# Reading a minibinder interface, mutation by mutation

The only histidine in the target sequence sits on a helix, with arginines nearby and a β-strand running alongside. Together, that helix and strand formed the binding site on a DUF6894 domain-containing protein from Mesorhizobium. A 72-residue minibinder paired its first strand with the target's strand and laid its first helix against the target's helix. All structures and binding outcomes here are predictions from modeled complexes, not measurements.

Target sequence: MNRYFFDVYNSDGQVLDEDGQFFESRDRARAEALRVLHDVARDEMPDRDLVKITVKVRSDNGAQMFEASLILTTGWSASAFVAPK

Starting binder: SNLEDAPGEIAIIEITITFYDPENGGKPRTVTFPDVEVKSLRELLEILEELIKARNPEEAARLFNEVMRRLQ

Modelled complex:
Amino acid sequence: MNRYFFDVYNSDGQVLDEDGQFFESRDRARAEALRVLHDVARDEMPDRDLVKITVKVRSDNGAQMFEASLILTTGWSASAFVAPK
Amino acid sequence: SNLEDAPGEIAIIEITITFYDPENGGKPRTVTFPDVEVKSLRELLEILEELIKARNPEEAARLFNEVMRRLQ
């Protein structure tokens, strides 16, 4: 069991994990990071036409163990035309 | 921006994953899936649900290709 911290970055800013969570392995923590990315995307994508979400996993010693990013580059073509530059 | 999102549109996304393995002397290894077309949030979540299983970039690529075939 090791402790891992899940920091979340989006276009509004960042939320650094101060508590952490325990996992049996790095593979389990990596799976959790992708679940966090999934959950943030579920909350943000219906309300936004420009989305960038990054989840970074840190170990107790501060080392980065994993990173995943989701970037909405295009696809709400009608939204792109109504959004100010 | 306009506060109204464009409902029912196709989203084009990019997913980037970086695996760190300093204990094996390996460098960080990154895989990127550019220009992914998703017709719904459900399709995006199905892709992420498969990618959770990946332990390295090669597995991520195989799982990505498999889920994209399923989604048609």

Each mutant was made from, and compared with, the best design so far, called the incumbent. All mutations were in the binder.

## 1. Ser1Tyr

Ser1, at the binder's amino terminus, had no stable contact with the target. Ser1Tyr likely left complex formation unaffected. The tyrosine found no partner either, which probably explains the indifference, and the starting design remained the incumbent.

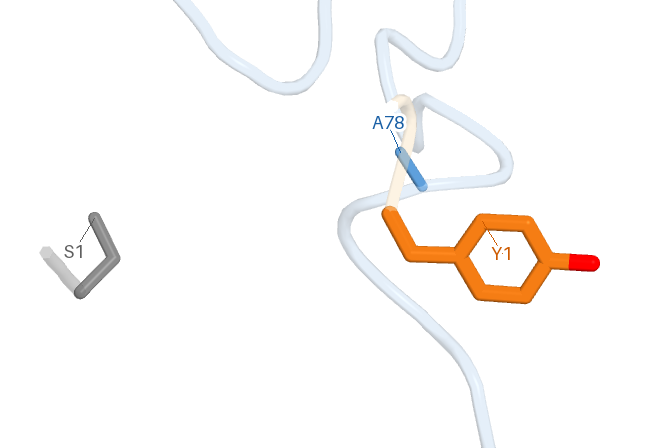
Ser1Tyr near target Ala78, with the old binder laid onto the new pose, the old side chain gray, the new one orange and the target blue. In every panel, a dashed line is a polar contact in that particular model; a bond that most other predictions lack is treated as absent in the text.

## 2. Ile17Val, Leu51Lys and Ala54Arg

Strand residue Ile17 rested against target Phe66, helix residue Leu51 grazed target Leu34, and loop residue Ala54 made a backbone hydrogen bond to target Arg30. These mutations made for a far worse predicted binder and were dropped. The mutant could not be placed reliably, so no contacts explain the loss. Adding positive charge near an arginine-rich helix is one possible cause.

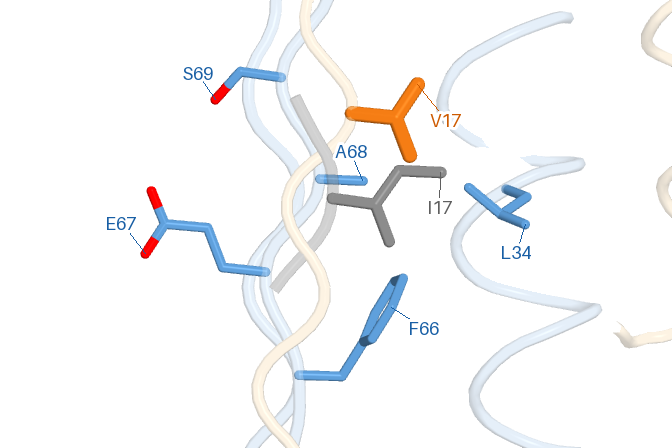
Ile17Val with target Leu34, Phe66 and Ala68.

## 3. Ile13His, Glu14Phe and Leu51Tyr

On the binder's strand, Ile13 touched target Leu72 and Glu14 paired its backbone with target Ile71, while Leu51 on the helix brushed target Leu34. In this mutant, predicted binding was greatly diminished, and the incumbent stood. Again the pose was uncertain. A polar histidine may suit a leucine neighbor poorly, but either new aromatic ring could also have been responsible.

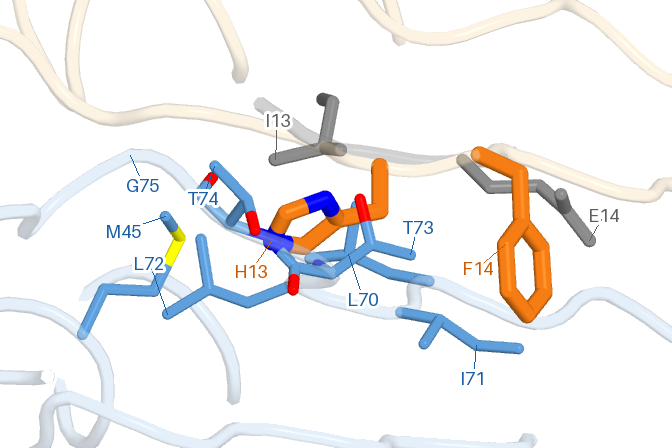
Ile13His and Glu14Phe, laid onto the earlier design's pose, with target Leu70, Ile71 and Leu72.

## 4. Ala54Asp

Ala54, whose backbone bonded to target Arg30, was now changed alone. Ala54Asp likely disfavored complex formation by a large margin and was rejected. Asp54 held no lasting target contact, so the hydrogen bond was gone. This loop position may accept larger, charged side chains poorly, which would also fit the arginine in mutant 2.

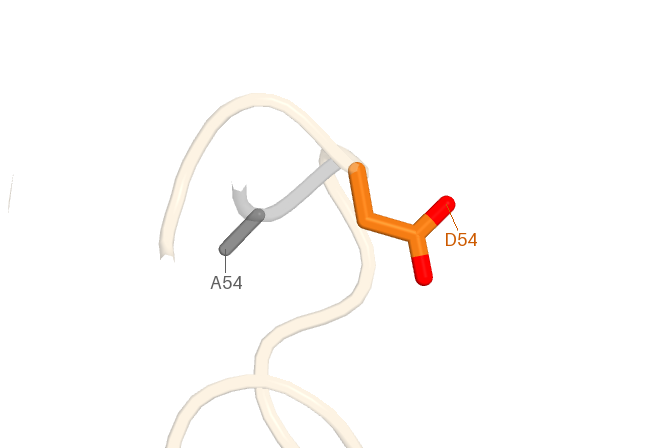
Ala54Asp, with the old binder laid onto the new pose and no target residue close enough to draw.

## 5. Tyr20Arg and Asp21Ala

Near the strand's end, Tyr20 lay against target Gln64, Met65 and Phe66, hydrogen bonding to Gln64 and pairing backbones with Met65. Asp21 formed a salt bridge with target Arg26. The mutations made for a worse predicted binder and were not kept. The pose shifted, Arg20 touched only Gln64, and Ala21 had no steady partner. Losing both strand pairing and the salt bridge plausibly loosened this end.

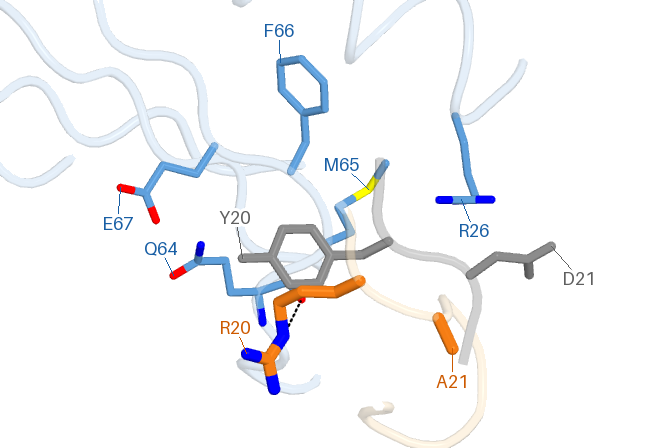
Tyr20Arg and Asp21Ala with target Arg26, Gln64, Met65 and Phe66.

## 6. Glu49Asp

Glu49, on the binder's helix, made no consistent target contact. With Glu49Asp, predicted binding was enhanced, and this mutant became the incumbent. Asp49 only grazed target His38. Elsewhere, binder Pro22, Leu41 and Leu45 gained contacts with target Arg26, Pro46 and Arg42, respectively. The shorter acid may have let the binder settle differently, though its own contact hardly explains the gain.

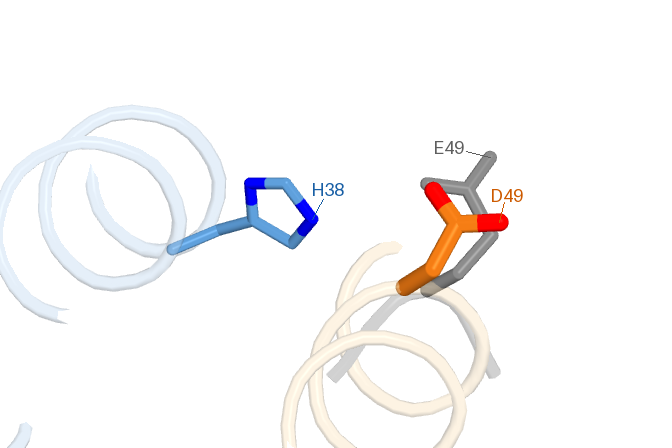
Glu49Asp beside target His38.

## 7. Ile17Tyr and Ile52Tyr

Ile17 touched target Phe66, while helix residue Ile52 sat against target Ala31, Leu34 and Arg35. The two tyrosines likely disfavored complex formation and were discarded. Tyr17 reached target Leu34 and Ala68 as well as Phe66, but Tyr52 lost Ala31, and binder Ile12 lost its packing with target Thr74. The rings may have been too bulky, a reminder that wider contact need not mean a better fit.

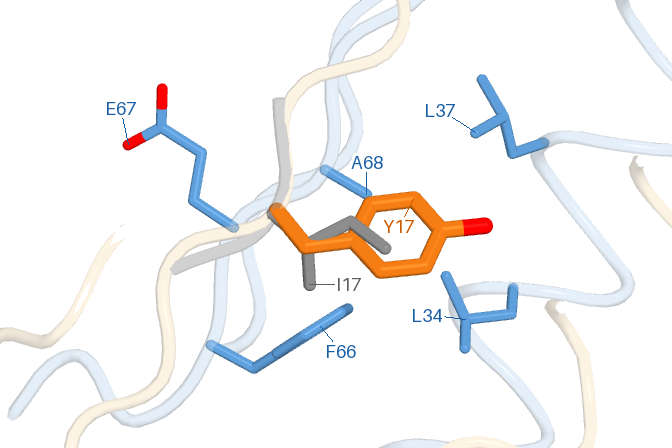
Ile17Tyr among target Leu34, Leu37, Phe66 and Ala68.

## 8. Ile17Leu and Ile52Glu

The same isoleucines, facing Phe66 and the target helix, were replaced again. This pair made for a better predicted binder, and both mutations were carried forward. Leu17 touched target Phe66 and Ala68, and Glu52 lay against target Ala31 and Leu34. Leucine may fill the space without a ring's bulk, while glutamate may complement the nearby arginines. Neither mutation was tested alone.

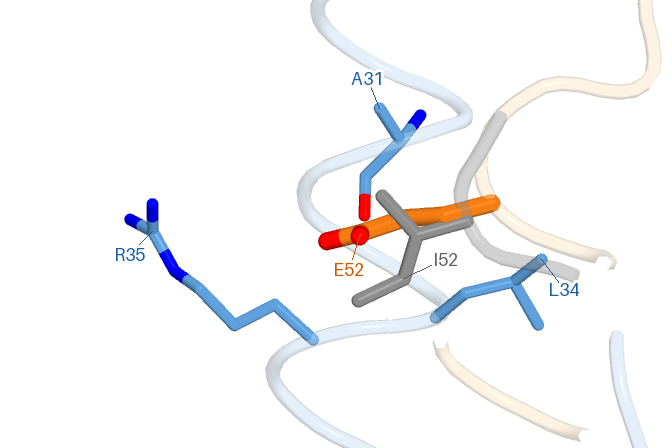
Ile52Glu with target Ala31, Leu34 and Arg35.

## 9. Phe19Met, Leu41Tyr and Ala54Asp

Strand residue Phe19 contacted target Arg30 and Phe66, helix residue Leu41 contacted target Arg42 and Met45, and Ala54 now only skimmed Arg30. The mutant's predicted binding was sharply diminished, so the incumbent stayed. Met19 and Tyr41 kept their predecessors' partners, but Asp54 pressed against the like charge of target Asp27. Given mutant 4, Ala54Asp was the leading suspect, here perhaps with added repulsion.

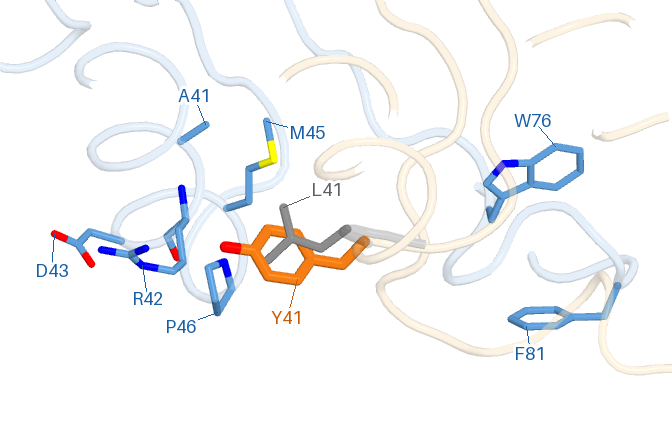
Leu41Tyr with target Arg42, Met45 and Pro46.

## 10. Tyr20Val, Leu41Val and Leu45Thr

Tyr20 covered target Gln64, Met65 and Phe66. On the binder's helix, Leu41 met target Arg42 and Met45, and Leu45 leaned on target His38. These mutations likely favored complex formation, and all three entered the incumbent.

Val20 gave up Phe66 but kept its backbone hydrogen bonds to target Arg26 and Met65, and Val41 retained the leucine's partners. Thr45 still touched His38 and now hydrogen bonded to it. A hydroxyl suits the polar imidazole ring, making this an attractive explanation, although its contribution was never isolated.

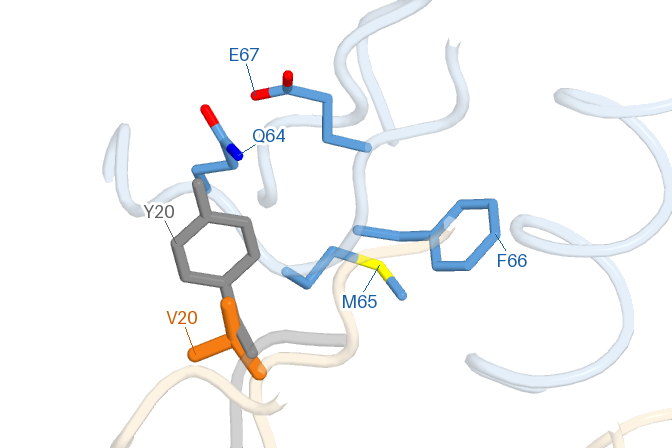
Tyr20Val with target Gln64, Met65 and Phe66.

## 11. Glu14Gln and Thr16Ser

Glu14 and Thr16 paired with the backbones of target Ile71 and Ser69. The mutations made for an essentially unchanged predicted binder and were not adopted. Both pairings survived, presumably because main-chain bonds depend little on such conservative side-chain swaps.

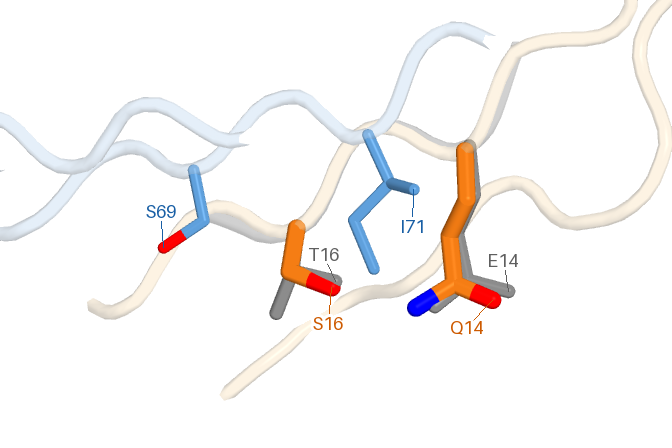
Glu14Gln and Thr16Ser with target Ser69 and Ile71.

## 12. Val20Tyr, Glu52Ile and Arg55Glu

Val20 touched target Gln64 and Met65, Glu52 by now formed a salt bridge with target Arg35, and loop residue Arg55 lay against target Asp27. Predicted binding was diminished in this mutant, which was set aside. Tyr20 regained target Phe66 but lost the backbone bond to target Arg26, Ile52 could form no salt bridge, and Glu55 put negative charge beside Asp27. Poorer charge matching was a plausible cause.

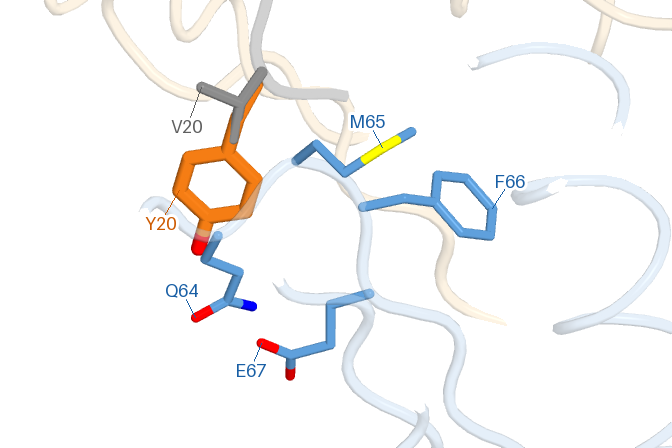
Val20Tyr with target Gln64, Met65 and Phe66.

## 13. Glu52Ser and Arg55Lys

Glu52, bridged to target Arg35, and Arg55, against target Asp27, were varied again. These mutations likely left complex formation unaffected, and the incumbent remained. Ser52 kept target Ala31 and Leu34 without the bridge, and Lys55 stayed on Asp27. The bridge thus seemed dispensable, which shifts suspicion in mutant 12 toward the charge reversal at position 55.

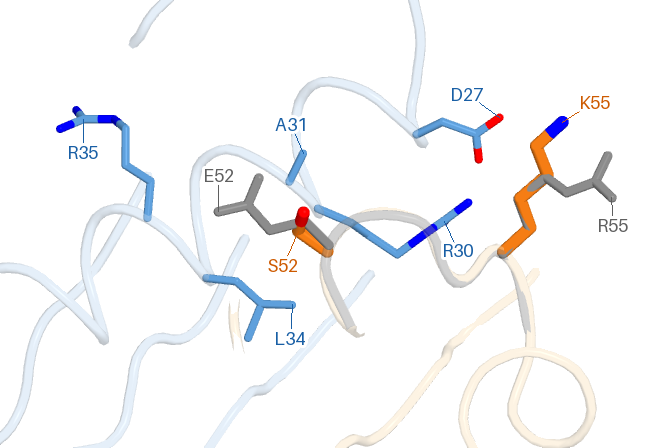
Glu52Ser and Arg55Lys with target Asp27, Ala31, Leu34 and Arg35.

## 14. Glu14Phe and Pro22Glu

Glu14 paired with target Ile71, and loop residue Pro22 rested on target Arg26. The mutations made for a similar predicted binder and were not retained. Phe14 preserved the backbone pairing, making it a less likely culprit in mutant 3. Glu22 merely brushed target Asn61, but binder Asp21 gained a salt bridge with Arg26, perhaps compensating.

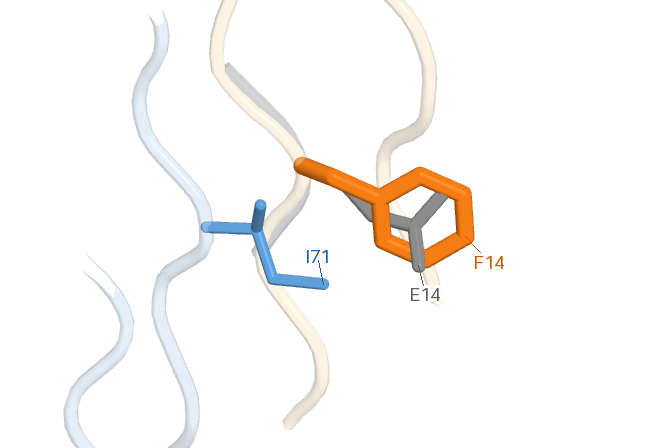
Glu14Phe beside target Ile71.

## 15. Asp5Ile and Ile10Gln

Loop residue Asp5 touched target Ala78, and strand residue Ile10 paired backbones with target Gly75. In this mutant, predicted binding was preserved, leaving the incumbent in place. Ile5 had no regular partner, and Gln10 hydrogen bonded to target Ser77 instead. Contacts at this edge appeared to be exchangeable.

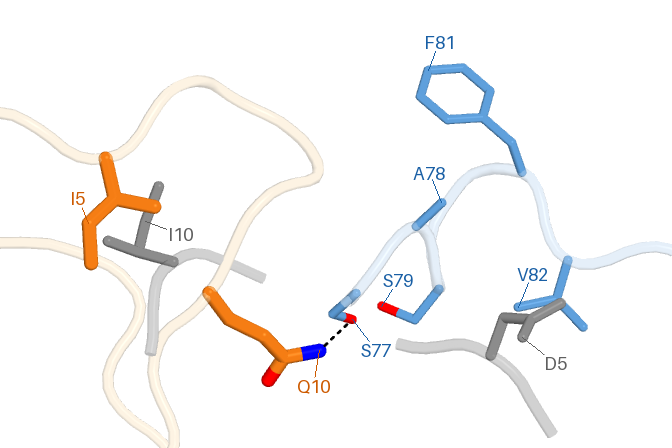
Asp5Ile and Ile10Gln with target Ser77, Ala78 and Ser79.

## 16. Asp5Pro and Ile10Leu

The same binder residues, next to target Ala78 and Gly75, now became proline and leucine. Complex formation was likely unaffected, and neither mutation was kept. Pro5 lost Ala78, while Leu10 maintained the Gly75 pairing. Position 5 again seemed to contribute little.

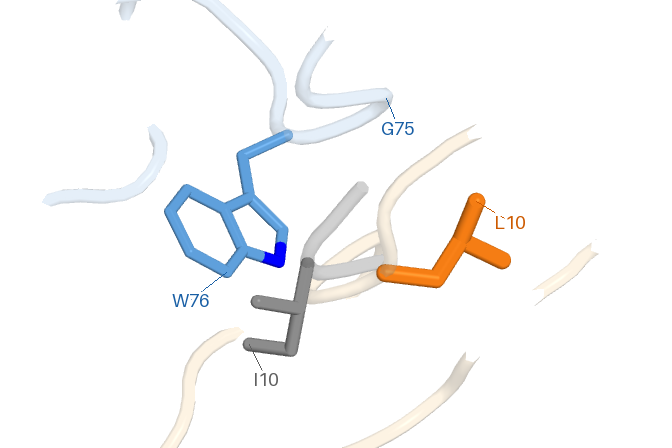
Ile10Leu with target Gly75 and Trp76.

## 17. Val20Tyr, Val41Leu and Leu44Val

Val20 met target Gln64 and Met65, Val41 met target Arg42 and Met45, and helix residue Leu44 touched target His38. The mutations made for a comparable predicted binder, and the incumbent held. Tyr20 added target Phe66 but lost the bond to target Arg26. Leu41 touched target Met45 and Pro46, and Val44 moved to Met45. Reversing two of mutant 10's mutations at no evident cost hints that Thr45 mattered most, although Leu44Val clouds the comparison.

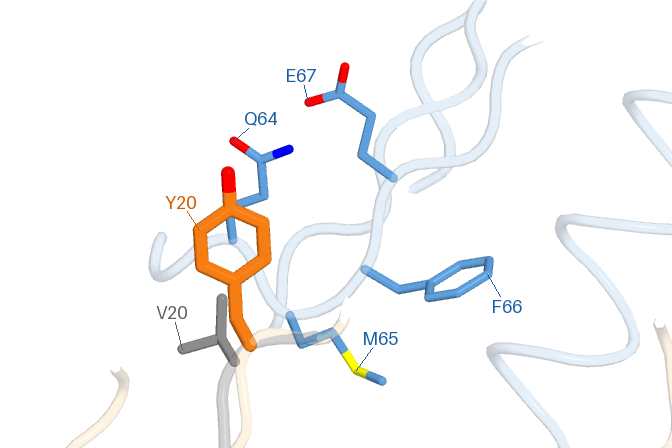
Val20Tyr alongside target Gln64, Met65, Phe66 and Glu67.

## What this target wants from a binder

The best design was mutant 10, predicted to bind far better than the start. It carried Ile17Leu, Tyr20Val, Leu41Val, Leu45Thr, Glu49Asp and Ile52Glu, and its interface was modeled with confidence.

Final binder: SNLEDAPGEIAIIEITLTFVDPENGGKPRTVTFPDVEVKSVRELTEILDELEKARNPEEAARLFNEVMRRLQ

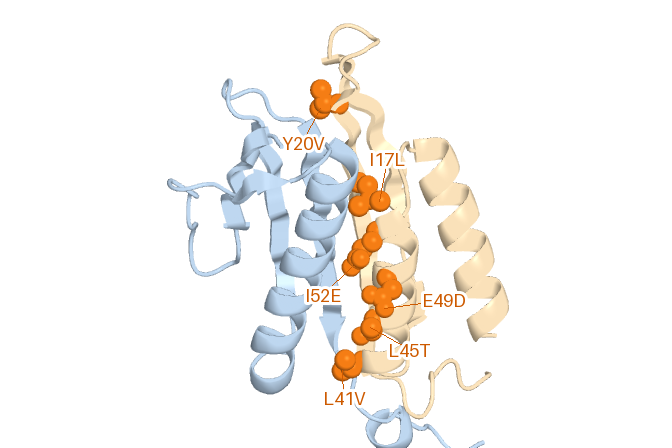
The final complex, with the target pale blue, the binder pale orange and the side chains that differ from the start as orange spheres.

The predictions favored a binder strand whose positions 10, 12, 14, 16, 18 and 20 paired with the target backbone from Gly75 to Met65. Several of these positions accepted varied side chains. Between them, nonpolar residues supplied the packing: Ile13 against target Leu70 and Leu72, Leu17 against target Phe66 and Ala68, and Phe19 against target Arg30 and Phe66.

On the binder's helix, the favored arrangement placed valine or leucine at 41 near target Met45, and surrounded target His38 with Leu44, Leu48 and a hydrogen-bonding Thr45. Aspartate was preferred to glutamate at 49, while position 52 accommodated glutamate or serine. In the following loop, the predictions favored alanine at 54 and a positive side chain at 55, beside target Asp27.

They argued most clearly against aspartate at 54. With less certainty, because the mutations came in groups, they also disfavored an acid at 55, histidine at 13, tyrosines at 17 and 52, and changes that broke the backbone pairing with target Met65.